Researcher: This site mixes aromatic and aliphatic side chains on strands with charged and polar groups on nearby loops. How does an antibody cover the oily surface without stranding polar groups away from water? The target is an (S)-ureidoglycine aminohydrolase cupin domain-containing protein from a Gammaproteobacteria bacterium.

Target: MVNNTGFLKTTVNANEYEPFMIGDKQAGEVHWLGTTNSSDLPTFSGLWRCEPMKFDYEFPGDEYIHVLEGSLLIETETENYNLNKGDVVLFHKGIKSVWTIKSSFKKFFVIDNC

Starting Fv: VH: QVQLQESGPGLVKPSETLSLTCTVSGFLQSMDGYHWVRQAPGKGLEWLGVIMFGIKPQYNTPFTSRLTISVDTSKNQFSLKLSSVTAADTAVYYCARVFIFGWQHWGQGTLVTVSS VL: EIVLTQSPDFQSVTPKEKVTITCRASQSVSDNLHWYQQKPDQSPKLLIKHASTLESGIPSRFSGSGSGTDFTLTINSLEAEDAATYYCQQTNSKPYTFGQGTKLEIK

Predicted complex (target, then binder):
């Protein structure tokens, strides 16, 4: 059984990251906590970090974000959102956006219903 | 450009295991899906299954008892094993890398014939 | 399982004419419907993603429309190299499924 302990743990200080790619372009780095198949679509969770850059991002699932460090501007068709340390937000699957990482950034995320 | 290449025996005897490997140029990304699709001669496309890192493989319902998809990140490869084959499993087999943001790259396909 | 039904199964067409191929899903797939072209002895080639977004490098004579259950691929001013089999595919829910295909031939 995968994860037969019923317990998964990481820490915001984890240092094992792998590149995160959108197409052929690297958009930061990711440290996975875990994944589940509780529905037909996978759920992903972990830490993501990124130095200042700008990239297009279409939400592949419903994404919950807890900002741990830095600042992020997310521009969508309807509104622009400035996210800062301590913010907790949800963006629904399918929203098209442009991300601007303002300073060394880190978040905890859960992407559900991919 | 990312390229995918299927490899493995083109002829497999009935009741034996069909085994194929897909080699991906570049590295394997954890959130991307690594798929197998087949096409019997003169027929349409049939999705077989997908593997993502950290998630058990998912298989199309008819294949759940016979199909194994696995990944080797050190070699940038993912593989298919289909046990107990019959002539009905004769097909061109394609591997595909699907970025979480849409289908993107297919291999060229390899014909596997199941025959005595 | 979501069944995709294409129409027509086969069509013989004259160059320069407009061609329309439809795909109907047995339940809503939102815009998670994609169109592929497949020529003999080749792998499928993505033409249209998410119902209407033209893939980079695909000629502008190809277009897609629809959402939910009814989708259309259009080829404006057919060219000889467009003779091929066309498939729709849904990725809204697993198992992912393909339509049965539409074969286009040149008269």
């Amino acid at each position: 059984m995968v994860n037969n302990t019923g317990f998964l743990k990481t820490t915001v200080n984890a240092n094992e990251y792998e590149p995160f790619m959108i197409g052929d372009k690297q958009a930061g780095e990711v440290h996975w906590l875990g994944t589940t198949n509780s529905s037909d679509l996978p759920t992903f969770s972990g830490l993501w970090r990124c130095e200042p850059m700008k990239f297009d991002y279409e939400f592949p699932g419903d994404e919950y974000i807890h900002v741990l460090e830095g600042s992020l501007l997310i521009e969508t068709e309807t509104e622009n959102y400035n996210l800062n340390k301590g913010d907790v937000v949800l963006f629904h699957k399918g929203i098209k956006s442009v991300w601007t990482i303002k300073s060394s950034f880190k978040k905890f995320f859960v992407i559900d219903n991919c | 450009q990312v390229q995918l290449q299927e490899s493995g025996p083109g002829l497999v005897k009935p009741s034996e295991t069909l085994s194929l490997t897909c080699t991906v140029s570049g590295f394997l990304q954890s959130m991307d899906g690594y798929h197998w699709v087949r096409q019997a001669p003169g027929k349409g496309l049939e999705w077989l299954g997908v593997i993502m890192f950290g998630i058990k493989p998912q298989y199309n319902t008819p294949f759940t008892s016979r199909l194994t998809i696995s990944v080797d990140t050190s070699k940038n490869q993912f593989s298919l094993k289909l046990s107990s084959v019959t002539a009905a499993d004769t097909a061109v087999y394609y591997c595909a890398r699907v970025f979480i943001f849409g289908w993107q790259h297919w291999g060229q396909g390899t014909l596997v014939t199941v025959s005595s | 399982e979501i069944v995709l039904t294409q129409s027509p199964d086969f069509q013989s067409v004259t160059p320069k004419e407009k061609v329309t191929i439809t795909c109907r899903a047995s339940q809503s797939v939102s815009d998670n419907l994609h169109w592929y072209q497949q020529k003999p002895d080749q792998s499928p080639k993505l033409l249209i993603k998410h119902a209407s977004t033209l893939e980079s490098g695909i000629p502008s004579r190809f277009s897609g429309s629809g959402s939910g259950t009814d989708f259309t691929l259009t080829i404006n001013s057919l060219e000889a190299e467009d003779a091929a089999t066309y498939y729709c595919q849904q990725t809204n829910s697993k198992p992912y499924t393909f339509g049965q295909g539409t074969k286009l031939e040149i008269k």

Modeller: Every complex here is modelled, and every binding outcome is a prediction drawn from those models. HC and LC mark the binder's heavy and light chain residues, numbered sequentially along each chain; unprefixed residues are the target's. The baseline is the best design so far.

Researcher: Where does the HC F27Y + HC F101D mutant land relative to the start?

Modeller: Far above it in predicted binding, so it becomes the baseline. The start has no reliable docking arrangement to compare. Now HC Y27 in CDR-H1 grazes M21, and HC D101 in CDR-H3 rests against I22. Both replacements add polarity, but their contributions are inseparable here.

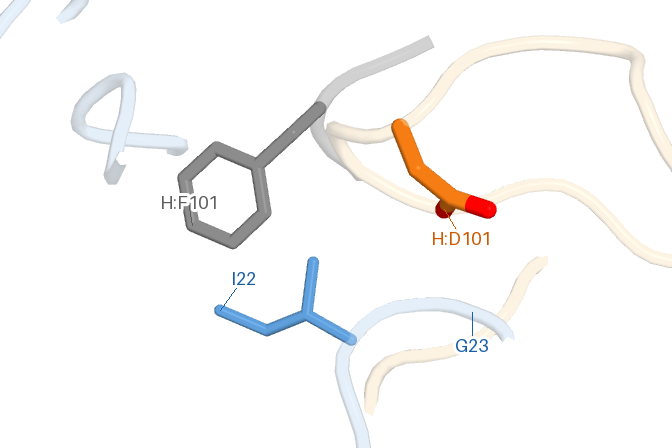
HC F101D near I22 and G23, with the old binder overlaid on the new pose, the old side chain gray, the new orange and target residues blue. Here and below, any dashes link polar atoms that lie close in one sampled model; the text follows the consensus of the predictions, so the two can differ.

Researcher: Say what HC D101E does to the interaction.

Modeller: It greatly loosens the modelled interaction. Aspartate touches I22, whereas glutamate finds no lasting partner. The charge is unchanged, so the extra length probably fits poorly.

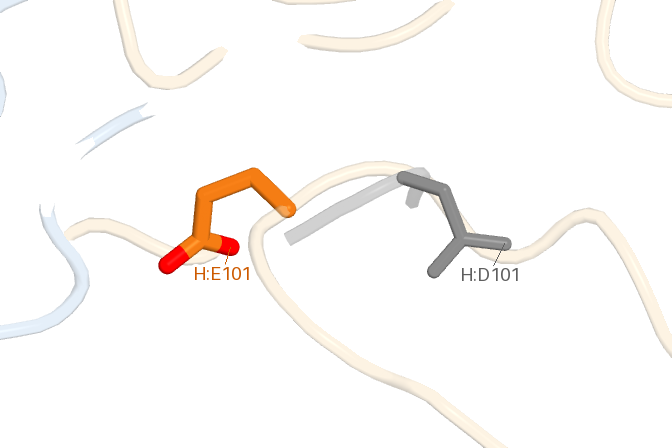
HC D101E, with the old binder overlaid on the new pose and no target residue close enough to draw.

Researcher: How does HC S30M + HC I55V + HC R97L look for binding?

Modeller: Poor; predicted binding deteriorates sharply. HC M30 adds T35 and F44 to serine's W32 contact, and HC V55 keeps P42. However, HC L97 loses arginine's light touch on M21 and G23, and HC F99 leaves P60. Disturbing CDR-H3 may outweigh the added contact.

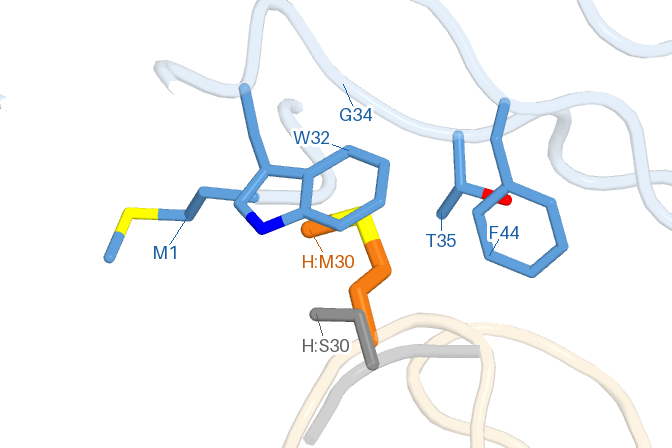
HC S30M near W32, T35 and F44.

Researcher: Is HC S30R expected to increase affinity?

Modeller: Yes, an increase is expected, and this becomes the baseline. Serine meets only W32; arginine lies against W32 and F44 and hydrogen-bonds to T35. Its long stem and polar tip plausibly suit aromatic rings beside a polar residue. Elsewhere, HC D101 gains a hydrogen bond to the G23 backbone, and HC H105 meets D24.

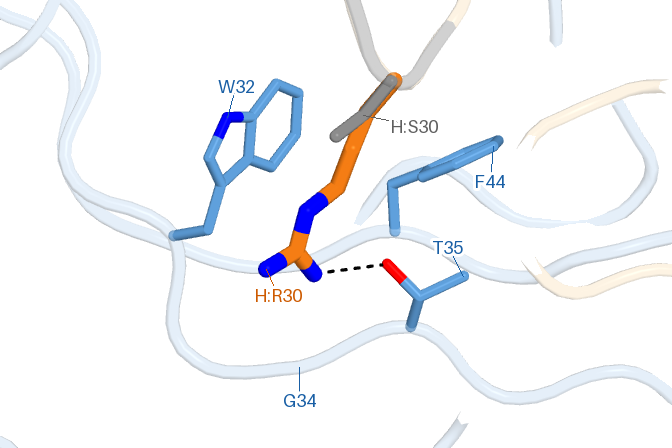
HC S30R near W32, T35 and F44.

Researcher: Does HC R30Y + HC G54Q improve binding, or is it a liability?

Modeller: It's a major predicted liability, leaving no dependable pose. It replaces both the arginine bonded to T35 and the CDR-H2 glycine whose backbone bonds to N37; either could be responsible.

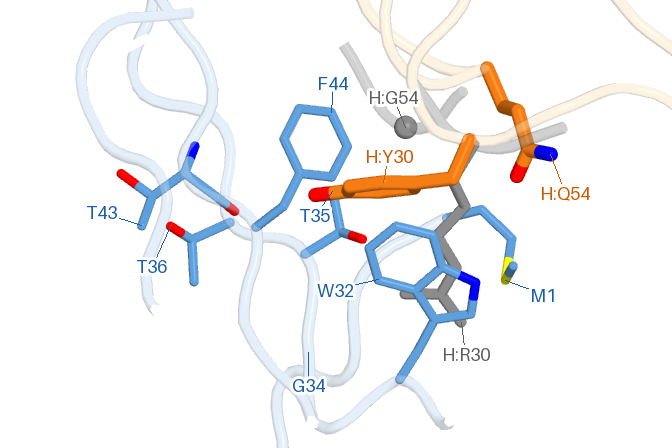
HC R30Y + HC G54Q overlaid on the earlier pose, near W32, T35 and F44.

Researcher: Predict the consequence of HC Q29L + HC G54F + LC D31E for target engagement.

Modeller: Probably much weaker engagement, with no trustworthy placement. In the baseline, HC Q29 contacts F20 and hydrogen-bonds to the M21 backbone, while LC D31 in CDR-L1 forms a salt bridge with K96. Leucine cannot make glutamine's bond, though the bulk at HC 54 or the longer acid could also matter.

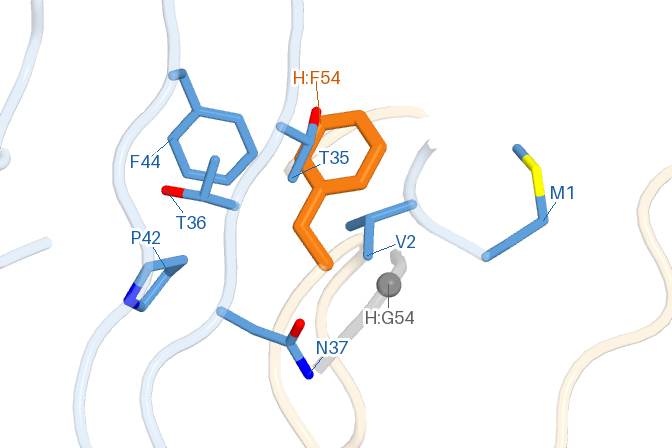
HC G54F overlaid on the earlier pose, near M1, T35 and N37.

Researcher: Where does HC G54D + HC Q58K land relative to the baseline?

Modeller: On par in the prediction, so the baseline stays. HC D54 trades the N37 bond for a brush with M1 and V2. HC K58 bonds to the backbone of D40, a residue glutamine only grazes, while HC D101 loses its G23 bond. Gains and losses may cancel.

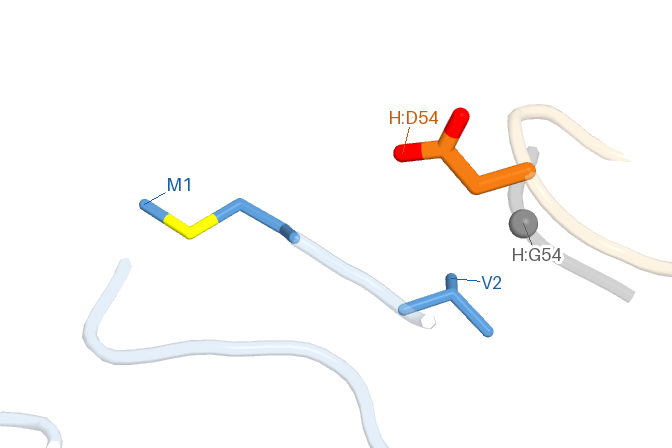
HC G54D near M1 and V2.

Researcher: What does HC D101F do to the interaction?

Modeller: It loosens it severely in the model. Phenylalanine keeps I22 and reaches Y57 and E58, but forfeits the G23 bond. HC I100 loses I22 and Y57, and HC F99 loses P60, suggesting that the ring displaces its neighbours.

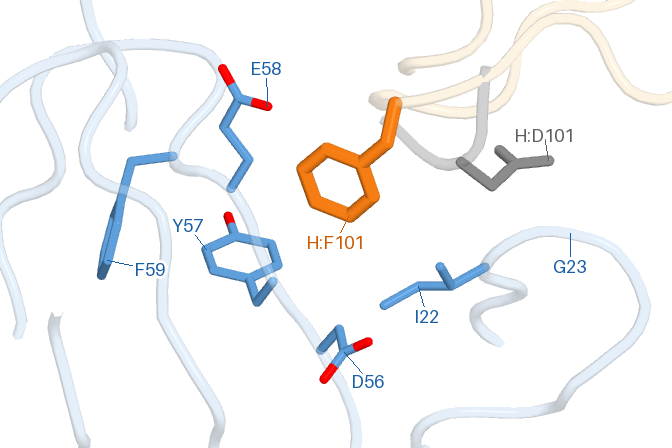
HC D101F near I22, G23, Y57 and E58.

Researcher: How does HC F53Y + HC D101L look?

Modeller: Poor; computed binding falls steeply. HC Y53 loses phenylalanine's faint T35 contact. HC L101 retains I22 but cannot hydrogen-bond to G23 through its side chain, consistent with a preference for aspartate there.

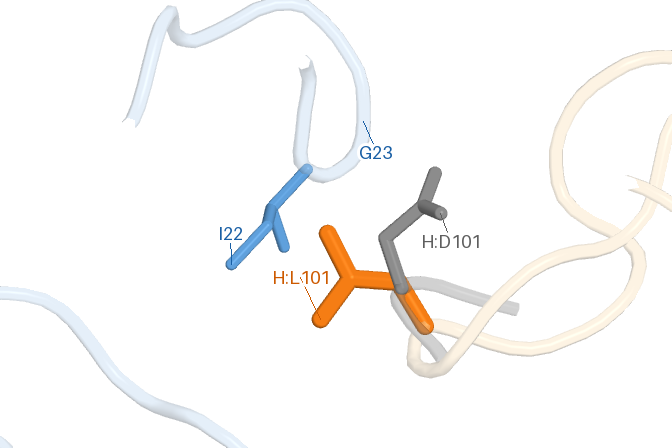
HC D101L near I22 and G23.

Researcher: Is HC M31W + HC R97N expected to raise affinity?

Modeller: No; a large decrease is expected, and the pose is uncertain. HC M31 nestles among W32, F44, P60 and I111, where rigid tryptophan may not fit. Losing HC R97, despite its marginal contacts, could also contribute.

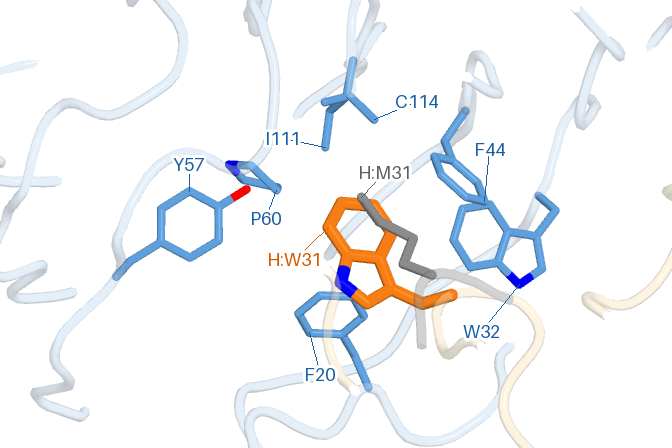
HC M31W near W32, F44, P60 and I111.

Researcher: Is HC Q58K alone an improvement or a liability?

Modeller: Neither; it's predicted to be neutral and isn't kept. Lysine makes no stable D40 contact this time, while HC Y27 gains packing against P19 and HC I55 against T35. HC G54 loses its N37 bond, suggesting that bond is dispensable.

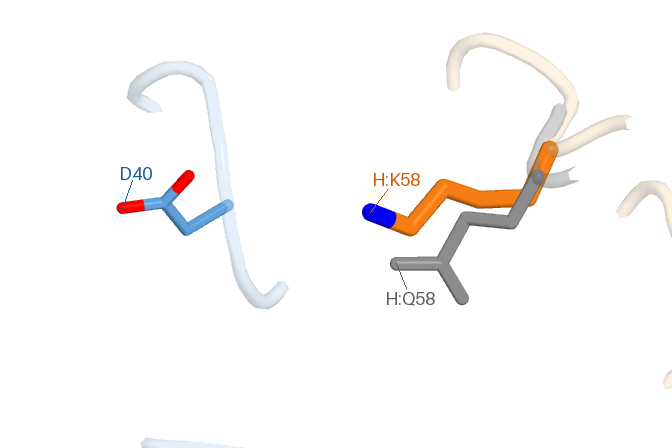
HC Q58K near D40.

Researcher: Predict how HC R30H + HC G54L affects engagement.

Modeller: Probably far weaker engagement. The binder shifts: HC H30 keeps W32 but exchanges F44 and T35 for F20 and a bond to E18. HC L54 meets W32, its backbone bonding to T35 instead of N37. HC Q1 and HC V2 release D24, and HC Y27 loses its P19 bond. The new contacts apparently fail to compensate.

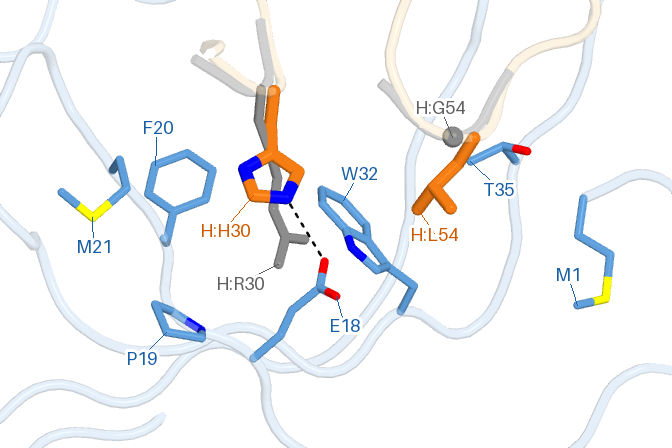
HC R30H + HC G54L near E18, F20, W32 and T35, with the old binder overlaid on the new pose.

Researcher: Where does HC F53L + HC R97G + HC F99V land?

Modeller: Far below the baseline in predicted binding, with no settled pose. HC F99 normally covers F20, I22 and P60, which valine may be too small to span. The other two positions only skim the target, though glycine could slacken CDR-H3.

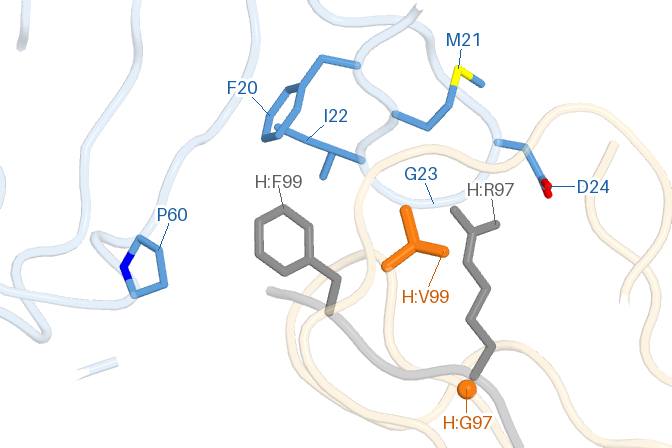
HC R97G + HC F99V overlaid on the earlier pose, near F20, I22 and P60.

Researcher: Say what HC Y27M + LC D31S does to the interaction.

Modeller: It is predicted to loosen it greatly. Methionine loses tyrosine's bond to the P19 backbone and most of its E18 contact, while serine gives up the K96 salt bridge. Either polar loss could explain it.

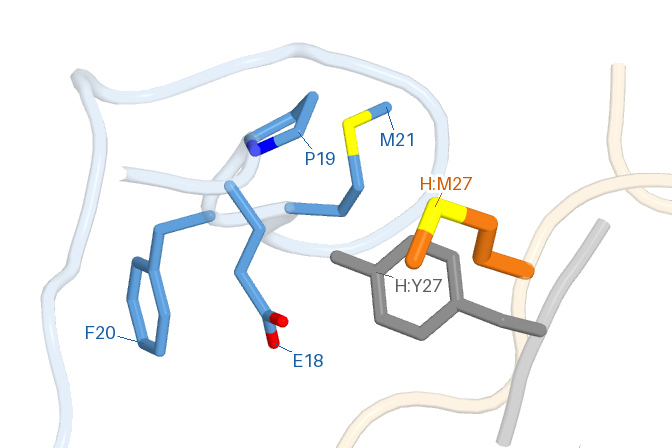
HC Y27M near E18 and P19.

Researcher: How does HC Q29I + HC M31L + HC G54E look for binding?

Modeller: Poor; modelled binding deteriorates badly. HC I29 touches M21 without glutamine's hydrogen bond, HC L31 gains F20 but loses P60 and I111, and HC E54 finds no partner. The branched side chains may lack the necessary reach, although none is isolated.

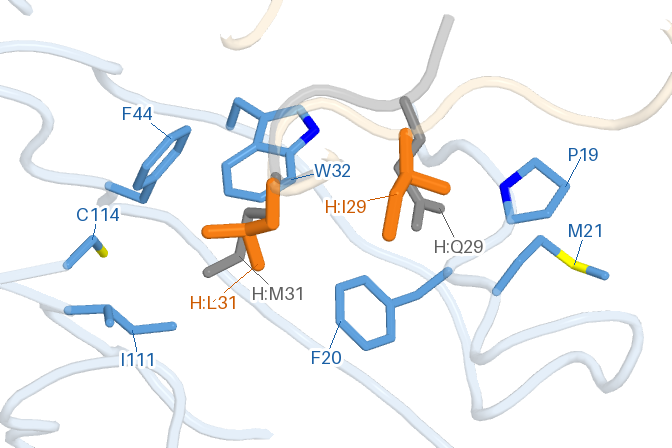
HC Q29I + HC M31L near F20, M21, W32 and F44.

Researcher: Is HC M52I + HC I100L + HC D101R expected to increase affinity?

Modeller: No; a steep decrease is expected. HC I52 keeps F44, but HC L100 retains only P60, losing I22, Y57 and E58. HC R101 abandons I22 and G23 and merely brushes K93. Altered branching and a long, positive side chain may both unseat CDR-H3.

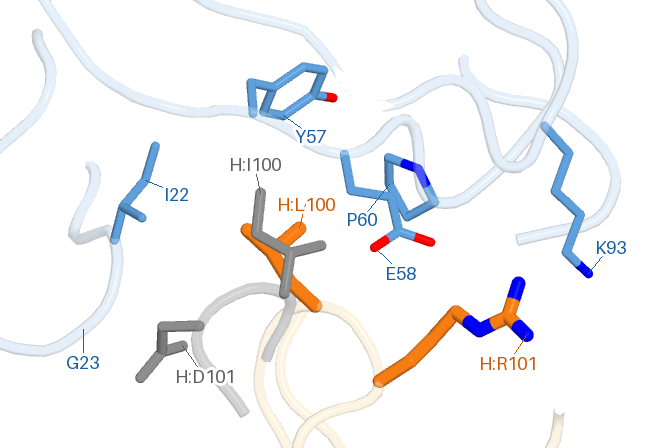
HC I100L + HC D101R near I22, P60 and K93.

Researcher: Does HC Y27F + HC I55L help, or is it a liability?

Modeller: It's a predicted liability. HC L55 keeps P42, and HC F27 lies against E18 and P19 but lacks the hydroxyl for the P19 bond. That may matter, as may HC F99 leaving P60 and HC I100 leaving I22.

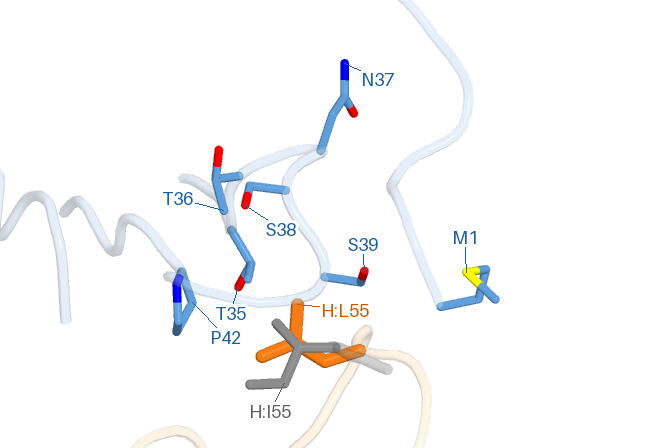
HC I55L near T35, N37 and P42.

Researcher: Predict the consequence of HC F53I + HC G54D + HC Q58K.

Modeller: Probably stronger engagement, making this mutant the baseline. HC D54 swaps glycine's N37 bond for packing and a hydrogen bond with M1, HC K58 bonds to the D40 backbone, and HC I55 gains T35. Since HC G54D + HC Q58K is neutral, HC F53I makes the difference in this background. It still only grazes T35, so its own contacts don't explain the gain; perhaps the smaller side chain lets CDR-H2 settle.

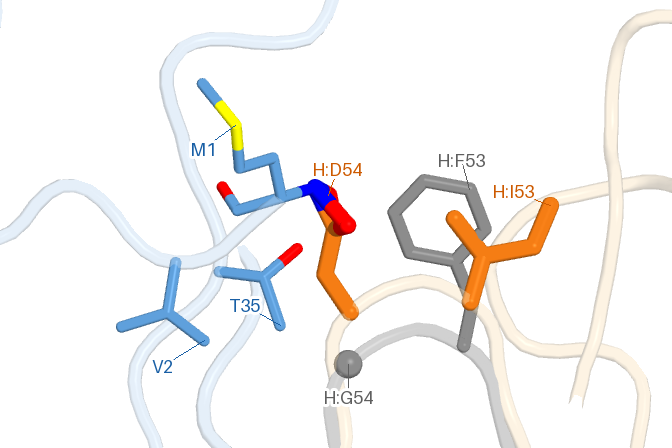
HC F53I + HC G54D near M1, V2 and T35.

Researcher: Which design is best overall?

Modeller: That one, carrying HC F27Y + HC S30R + HC F53I + HC G54D + HC Q58K + HC F101D. Its predicted binding is far better than the start's, and its interface is confidently modelled.

Final Fv: VH: QVQLQESGPGLVKPSETLSLTCTVSGYLQRMDGYHWVRQAPGKGLEWLGVIMIDIKPKYNTPFTSRLTISVDTSKNQFSLKLSSVTAADTAVYYCARVFIDGWQHWGQGTLVTVSS VL: EIVLTQSPDFQSVTPKEKVTITCRASQSVSDNLHWYQQKPDQSPKLLIKHASTLESGIPSRFSGSGSGTDFTLTINSLEAEDAATYYCQQTNSKPYTFGQGTKLEIK

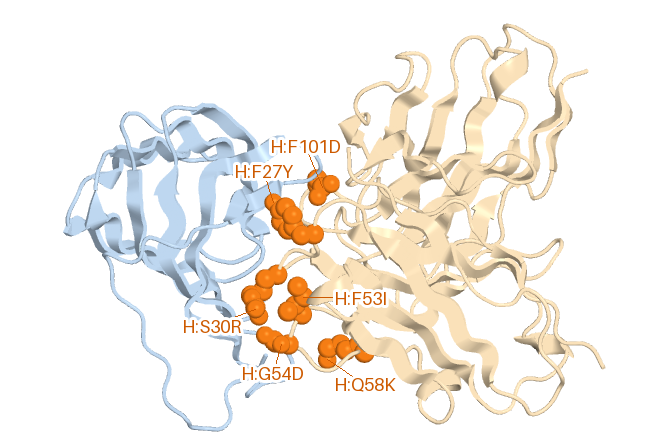
The final complex, with the target pale blue, the binder pale orange and side chains differing from the start as orange spheres.

Researcher: What does this target want from a binder?

Modeller: The predictions favor a hydrophobic centre: flexible HC M31 among W32, F44, P60 and I111, with aromatic HC F99 and branched HC I100 over I22 and P60. Around it they favor polar side chains of suitable reach. Single replacements support long arginine at HC 30, beside W32 and T35, and short aspartate at HC 101, beside G23.

Combined replacements more tentatively support backbone hydrogen bonds from HC Y27 and HC Q29 to P19 and M21, an acid at LC 31 facing K96, and HC I53, HC D54 and HC K58 together. The predictions argue against longer or oily side chains at HC 101 and suggest caution in replacing HC M31 or HC R97. They also disfavor extra contact at one position when it costs CDR-H3 its existing fit.